An arginine on a helix of the target, a bacterial phosphotyrosine protein phosphatase I domain-containing protein, meets both the heavy chain (HC) and the light chain (LC) of the starting antibody Fv.

Target sequence: MKVLFVCTANKLRSPTAEDVFKDYPGVKAVSAGTDAEAPRPLTKELVASADLIFAMEPHHRDRIRKKYKQRPADARIITLHIPDEYERGDPALVALLKEKVEPRLVGSSTIP

Starting Fv: VH: QITLKESGPTLVKPTQTLTLTCTFSGFSLNIDGIGVSWIRQPPGKALEWLASIMSDDAKVYNPSLKSRLTVTKDTSKNQVVLTMTNMDPVDTATYYCARETIIGLDYWGQGTLVTVSS VL: DIQMTQSPSSLSTSVGDRVTITCRASQDISKYLAWYQQKPGKAPKLLIYDASKLQSGVASRFSGSGSGTDFTFTISSLQPEDVATYFCQQNNTDPLTFGQGTKLEIK

Predicted complex (target, then binder):
């Protein structure tokens, strides 16, 4: 399962998410930024091939919907609402990512 | 525990606007990745997806009907509303609302038959 | 738009028989296929999601397989209460689309 994490710069939030989930069983974690100068800029290939997309904020999701016609159904593009307030690898960010992301990786039994 | 119920008129005249309300319980649209979808089924025919609205207010419409459809939500009332303009006899169908998640349409309302005739 | 084509359109078999229904997508939908059962006058019921995963509360005689474009739904031993119309539906990309349905009857 290919999981794509998206923030603006791809320096803090989305790389932390990639690091946290890179060894999660059955998951291939990748991160990208909406900024053209990001270490990994978002591309149509990354969006089209993703099984799940986690956007850090609503404006990242809106950018994906506006720019990429070939994308997952809206139910598989999930906004995490994690603000740009964390350094890379911050333990508080790691805990928040696990809380918000893991329930979406294990299927219907964890949907509230 | 999770339930959805469609409400609105059962008879509509051609050219009129249909407004249907989906009232649900057992879940909230405050939870990301959850939405409500509208689906219709003409008598004896296949299911046709009309529209979805997600918890973050993202809306998507069936392209063949997009100009006639509007979907809105009221999260505090646990309601989703579908409006379909310029009704025609061919729009006679049972209209369903359903909860949409990453697994699909996991809970459905009982449906409401809407007949369009003069 | 992704077209979903089911086969057969109708099927008549005996109690205890193995039933197989196929669904073909017009393009790759990965594993994002669901199967629904609809009894006359009732709403569809989700049976299978992600091509092969059984929804909670669904009998184990129902199963699904496939990925990409070709998918199969199986009832291992048909029961009288399984008389219904069965639909596949893709949720890989919007717009969500359904197969035309397979009407299952007991002869």
């Amino acid at each position: 399962m290919k999981v794509l994490f998206v923030c603006t710069a791809n320096k803090l939030r989305s790389p932390t998410a990639e690091d946290v989930f890179k060894d999660y069983p059955g998951v291939k974690a990748v991160s990208a930024g909406t900024d053209a100068e990001a270490p990994r800029p978002l591309t149509k290939e990354l969006v089209a091939s993703a099984d799940l997309i986690f956007a850090m904020e609503p404006h990242h999701r809106d950018r994906i919907r506006k720019k990429y016609k070939q994308r997952p159904a809206d139910a598989r593009i999930i906004t995490l609402h994690i603000p740009d307030e964390y350094e890379r690898g911050d333990p508080a960010l790691v805990a928040l990512l696990k809380e918000k992301v893991e329930p979406r990786l294990v299927g219907s039994s964890t949907i509230p | 525990q999770i339930t959805l119920k469609e409400s609105g008129p059962t008879l509509v005249k051609p050219t009129q606007t249909l407004t249907l309300t989906c009232t649900f319980s057992g879940f909230s649209l405050n939870i990301d990745g959850i939405g409500v979808s509208w689906i219709r089924q003409p008598p004896g025919k296949a299911l046709e997806w009309l529209a979805s609205i997600m918890s973050d207010d993202a809306k998507v419409y069936n392209p063949s009907l997009k100009s006639r459809l509007t979907v809105t939500k009221d999260t505090s009332k646990n309601q989703v509303v579908l409006t379909m303009t310029n009704m025609d006899p061919v729009d006679t169908a049972t209209y369903y609302c359903a909860r949409e998640t990453i697994i699909g349409l996991d809970y459905w309302g009982q449906g409401t038959l809407v007949t369009v005739s003069s | 738009d992704i077209q979903m084509t089911q086969s057969p359109s109708s099927l008549s078999t005996s109690v205890g028989d193995r039933v197989t229904i196929t669904c073909r997508a017009s393009q790759d939908i990965s594993k994002y296929l669901a199967w629904y059962q609809q009894k006359p006058g009732k709403a569809p019921k989700l049976l299978i999601y992600d091509a092969s995963k059984l929804q909670s509360g669904v009998a184990s005689r129902f199963s699904g397989s496939g990925s990409g474009t070709d998918f199969t739904f199986t009832i291992s031993s048909l029961q009288p209460e399984d008389v219904a119309t069965y639909f596949c539906q893709q949720n890989n990309t919007d717009p969500l689309t359904f197969g035309q349905g397979t009407k299952l009857e007991i002869k």

That arginine is R76. Antibody residues carry HC or LC, unprefixed residues belong to the target, and numbering is sequential along each chain. The structures are models, and each gain or loss of binding is computed, not measured. Every variant is compared with the parent sequence, the best design so far.

## Variant 1

What do HC D32S, HC A58G and LC N92D do together?

Result: Predicted binding is much weaker. In the parent sequence, HC D32 hydrogen-bonds to H81 and R104, and LC N92 to A73 and R76. The variant cannot be placed reliably, so the cause is unclear.

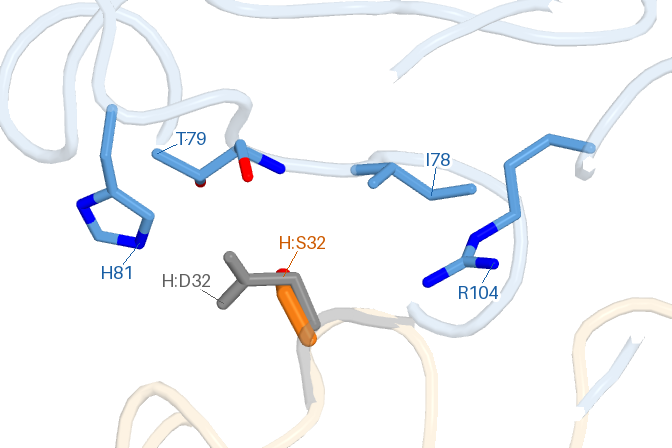
HC D32S overlaid on the earlier pose near I78, T79, H81 and R104, with the old side chain gray, the new orange and the target blue. Only one of the repeated predictions is pictured each time, with dashes for its possible hydrogen bonds; the discussion ignores those that don't recur across predictions.

## Variant 2

How do HC G33I, LC D94S and LC L96Q fare?

Result: They are predicted to be very damaging. They add bulk beside A75 and I78, shorten a side chain bonded to the D74 backbone, and add polarity near A73. No dependable model shows which matters.

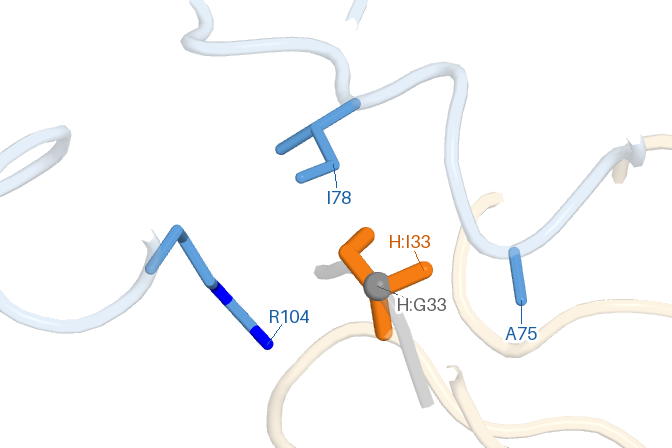
HC G33I near A75, I78 and R104.

## Variant 3

What follows from HC D32F, HC R99Q and LC Y49H?

Result: The variant is far inferior by the score. It replaces side chains that hydrogen-bond to H81 and the P112 backbone, plus a framework tyrosine near S108. Its own contacts are too uncertain to interpret.

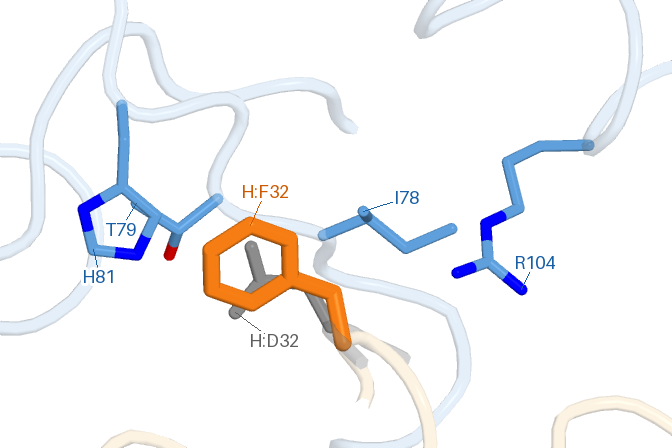
HC D32F near I78, T79, H81 and R104.

## Variant 4

What does HC A58G do alone?

Result: Predicted binding is stronger, and the substitution is kept. Either residue only grazes R61, R65 and D74, but HC D56 now rests against T79 and HC V60 against D74. Glycine may let CDR-H2 settle differently.

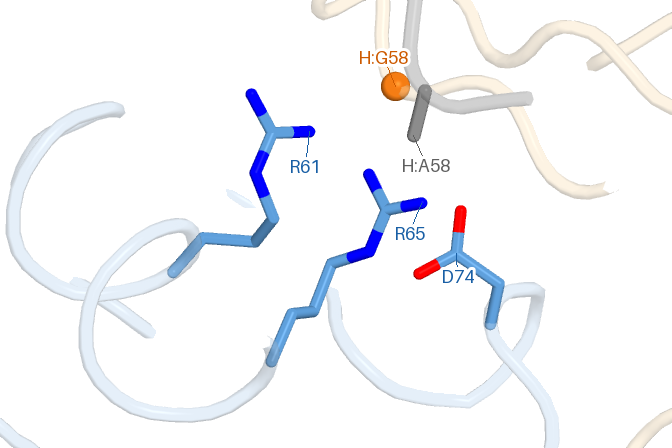
HC A58G near R61, R65 and D74.

## Variant 5

What about HC G58H, HC R99V and LC D94M?

Result: They are predicted to destabilize the complex. Histidine leans on R65, but valine gives up the hydrogen bond to the P112 backbone and methionine the one to the D74 backbone. HC D32 also loses a salt bridge to K100, and HC D56 its hold on T79.

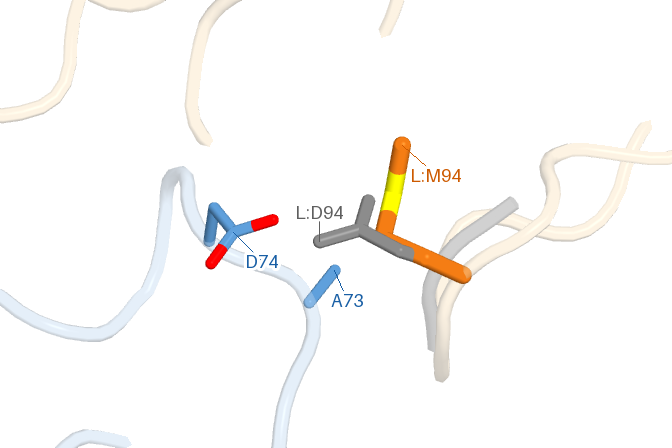
LC D94M beside A73 and D74.

## Variant 6

How does HC E100I in CDR-H3 compare?

Result: This is expected to be a stronger binder and becomes the parent sequence. Both side chains lie against A75. Isoleucine probably suits that methyl group better, since burying a carboxylate there costs hydration.

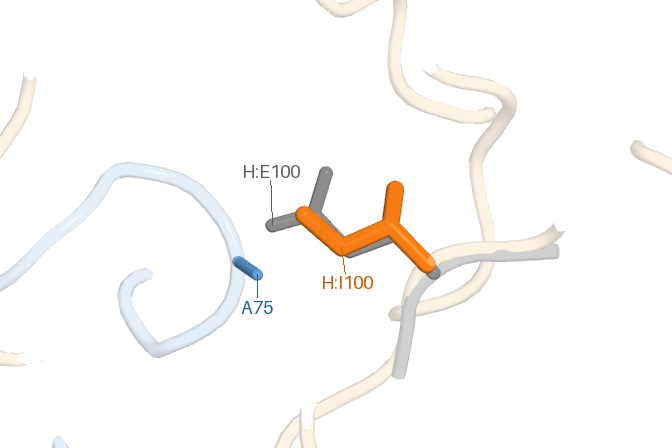
HC E100I beside A75.

## Variant 7

What happens with HC I31N and HC G33N in CDR-H1?

Result: Predicted binding is weaker. HC N33 reaches I78, but HC N31 loses the isoleucine's nonpolar contact with P112. Between them, HC D32 lets go of K100 and R104, suggesting a disturbed loop.

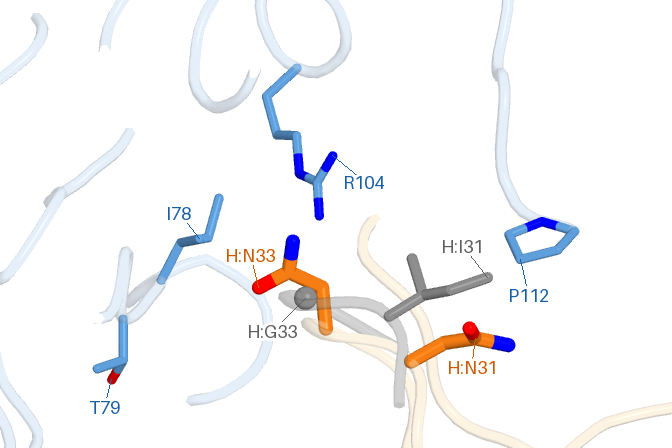
HC G33N and HC I31N with I78, T79, R104 and P112.

## Variant 8

How do HC V60S, HC R99L and LC Y32H fare?

Result: They are predicted to be advantageous, and all carry forward. Histidine keeps the tyrosine's contacts with D51 and R76 and adds a hydrogen bond to R76, while LC N92 loses one. Serine eases away from D74, and leucine drops the P112 bond. The histidine's share of the gain is not isolated.

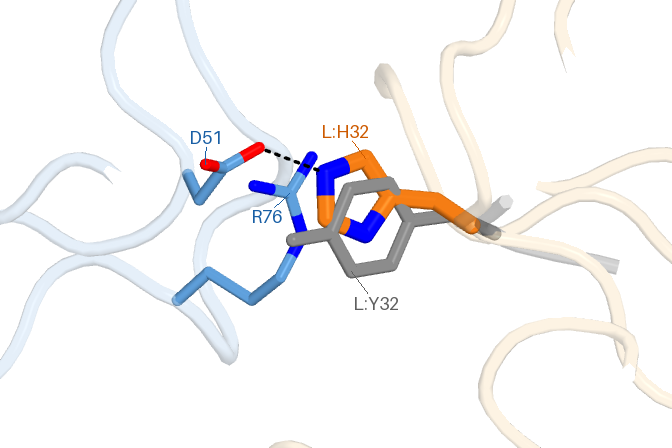
LC Y32H beside D51 and R76.

## Variant 9

What does LC D94Y do in CDR-L3?

Result: It is predicted to destabilize the complex greatly. Tyrosine covers A73 and D74 and removes a like-charge pairing, but forfeits the hydrogen bond to the D74 backbone. CDR-H2 contacts rearrange and the K100 salt bridge disappears. The aspartate's bond and compact shape seem to outweigh its repulsion.

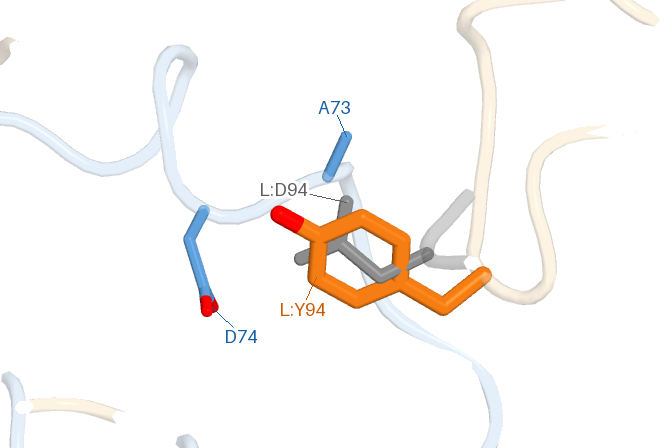
LC D94Y beside A73 and D74.

## Variant 10

What comes of HC D56S with LC T93V?

Result: The pair is inferior by the score. Serine hydrogen-bonds to R61 but lacks the aspartate's salt bridge there and its bond to T79. Valine has no hydroxyl to bond with the R71 backbone. Either loss could contribute.

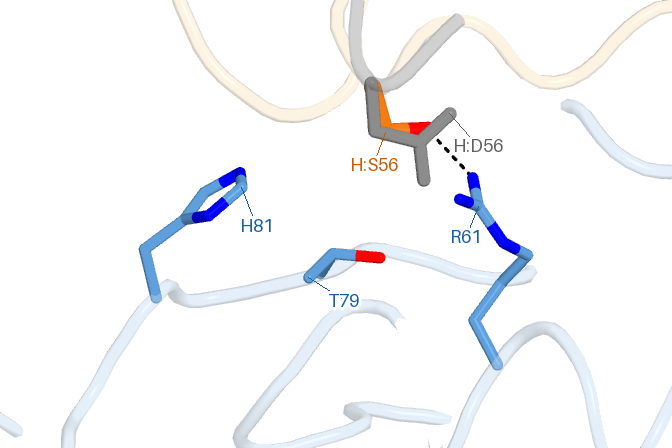
HC D56S near R61, T79 and H81.

## Variant 11

What does the reversion HC L99R do?

Result: Predicted binding is about the same, and leucine stays. Arginine regains the P112 backbone bond while nearby contacts shuffle. That bond appears dispensable, so the gain in variant 8 probably comes from its other substitutions.

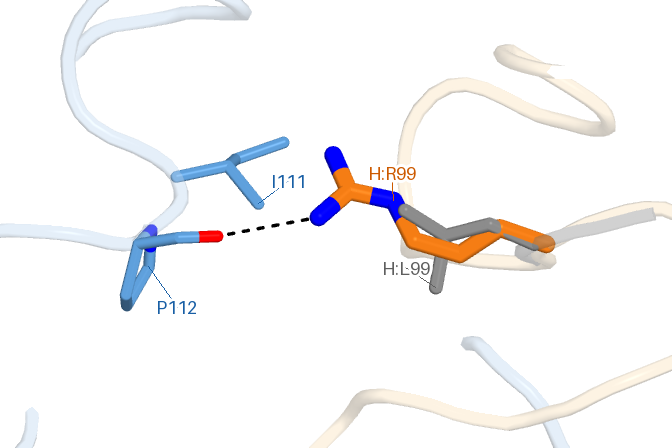
HC L99R beside I111 and P112.

## Variant 12

How do HC D57Q, HC G58D and HC S60D compare?

Result: This is expected to be a much weaker binder. Glutamine loses a faint contact with R61. HC D58 forms salt bridges with R61 and R65 but sits near D62 and D74, and HC D60 also approaches D74. Repulsion, with lost contacts at K100 and T79, may outweigh the new bridges.

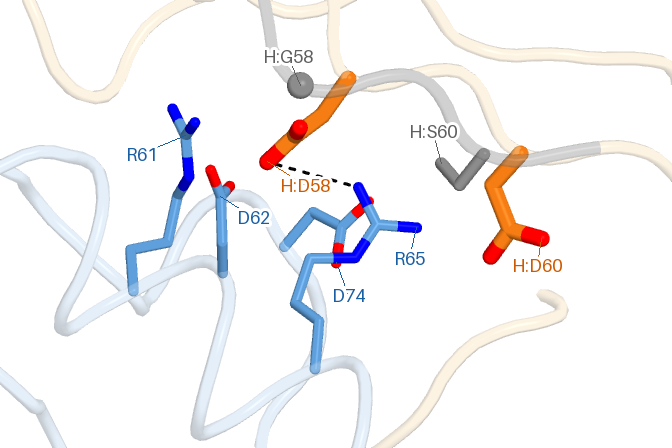
HC G58D and HC S60D among R61, D62, R65 and D74.

## Variant 13

What does HC G33L do alone?

Result: Predicted binding is far weaker. Leucine presses against I78 and R104, which glycine only skims. The added contacts do not explain the drop, though crowding or backbone strain is plausible.

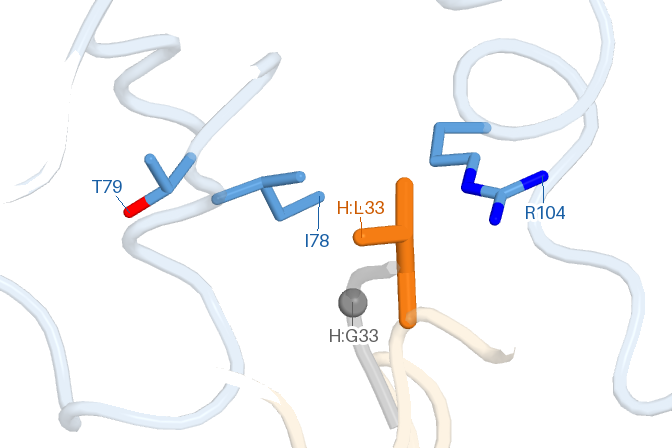
HC G33L near I78, T79 and R104.

## Variant 14

What about HC G58A with HC I102W?

Result: The pair is predicted to stabilize the complex and enters the parent sequence. Tryptophan retains contact with R76, reaches L52 and hydrogen-bonds to the R104 backbone, while its own backbone bonds to R76. Alanine makes only glancing contacts and ranks below glycine in variant 4, so tryptophan is the likelier contributor, although untested alone.

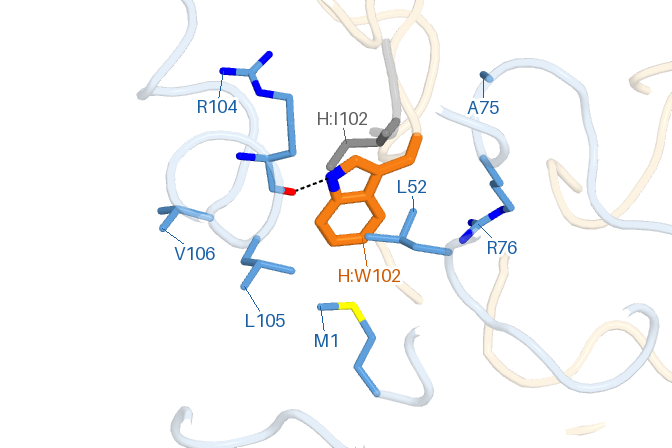
HC I102W among L52, A75, R76 and R104.

## Variant 15

What does LC T93V do alone?

Result: It is predicted to be tolerated, with no clear change, and threonine stays. Both residues merely brush R71 and A73 here. This points to HC D56S as the probable liability in variant 10.

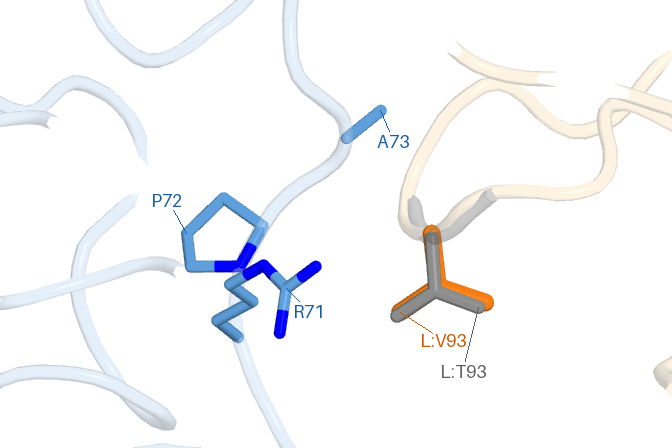
LC T93V near R71, P72 and A73.

## Variant 16

How do LC N91R and LC D94Y fare?

Result: They are predicted to be highly damaging. Arginine replaces hydrogen bonds to R76 with a neighbouring positive charge, and tyrosine again loses the D74 backbone bond. Since LC D94Y is costly alone, the arginine's share is unknown.

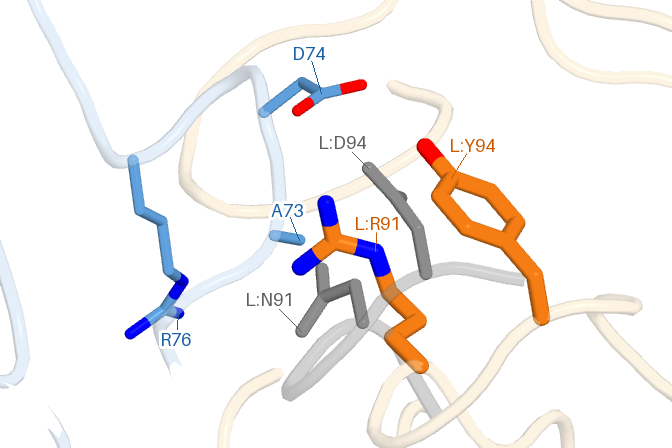
LC D94Y and LC N91R with A73, D74 and R76.

## The resulting design

The best design overall is variant 14, with predicted binding much stronger than at the start and a confidently modelled interface. It carries HC V60S, HC R99L, HC E100I, HC I102W and LC Y32H, with HC A58 restored.

Final Fv: VH: QITLKESGPTLVKPTQTLTLTCTFSGFSLNIDGIGVSWIRQPPGKALEWLASIMSDDAKSYNPSLKSRLTVTKDTSKNQVVLTMTNMDPVDTATYYCALITWIGLDYWGQGTLVTVSS VL: DIQMTQSPSSLSTSVGDRVTITCRASQDISKHLAWYQQKPGKAPKLLIYDASKLQSGVASRFSGSGSGTDFTFTISSLQPEDVATYFCQQNNTDPLTFGQGTKLEIK

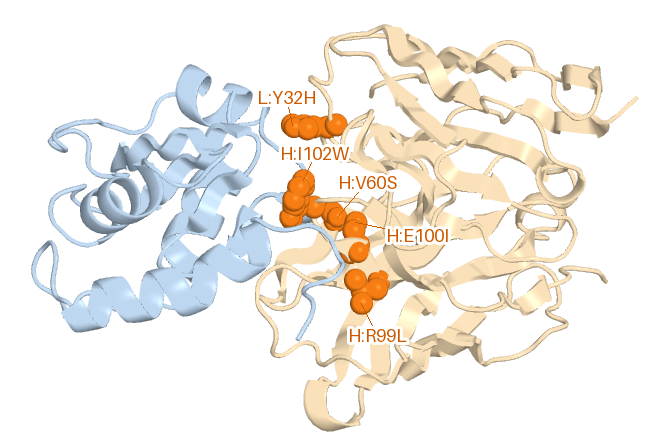
The final complex, with the target pale blue, the binder pale orange and side chains that differ from the start as orange spheres.

The predictions favor surrounding R76 with rings and neutral hydrogen-bonding groups: HC W102, LC H32 and LC N91. Next door, A75 suits the nonpolar HC I100. Aspartates are favored where they have specific partners: HC D56 with R61 and T79, HC D32 with K100, and LC D94 with the D74 backbone. Of these choices, only HC I100 and LC D94 are supported by single substitutions.

There is latitude for leucine or arginine at HC 99 and for threonine or valine at LC 93. The predictions argue against replacing HC G33 with anything bulky, putting tyrosine at LC 94 and, less certainly, adding acids near D74 or positive charge beside R76.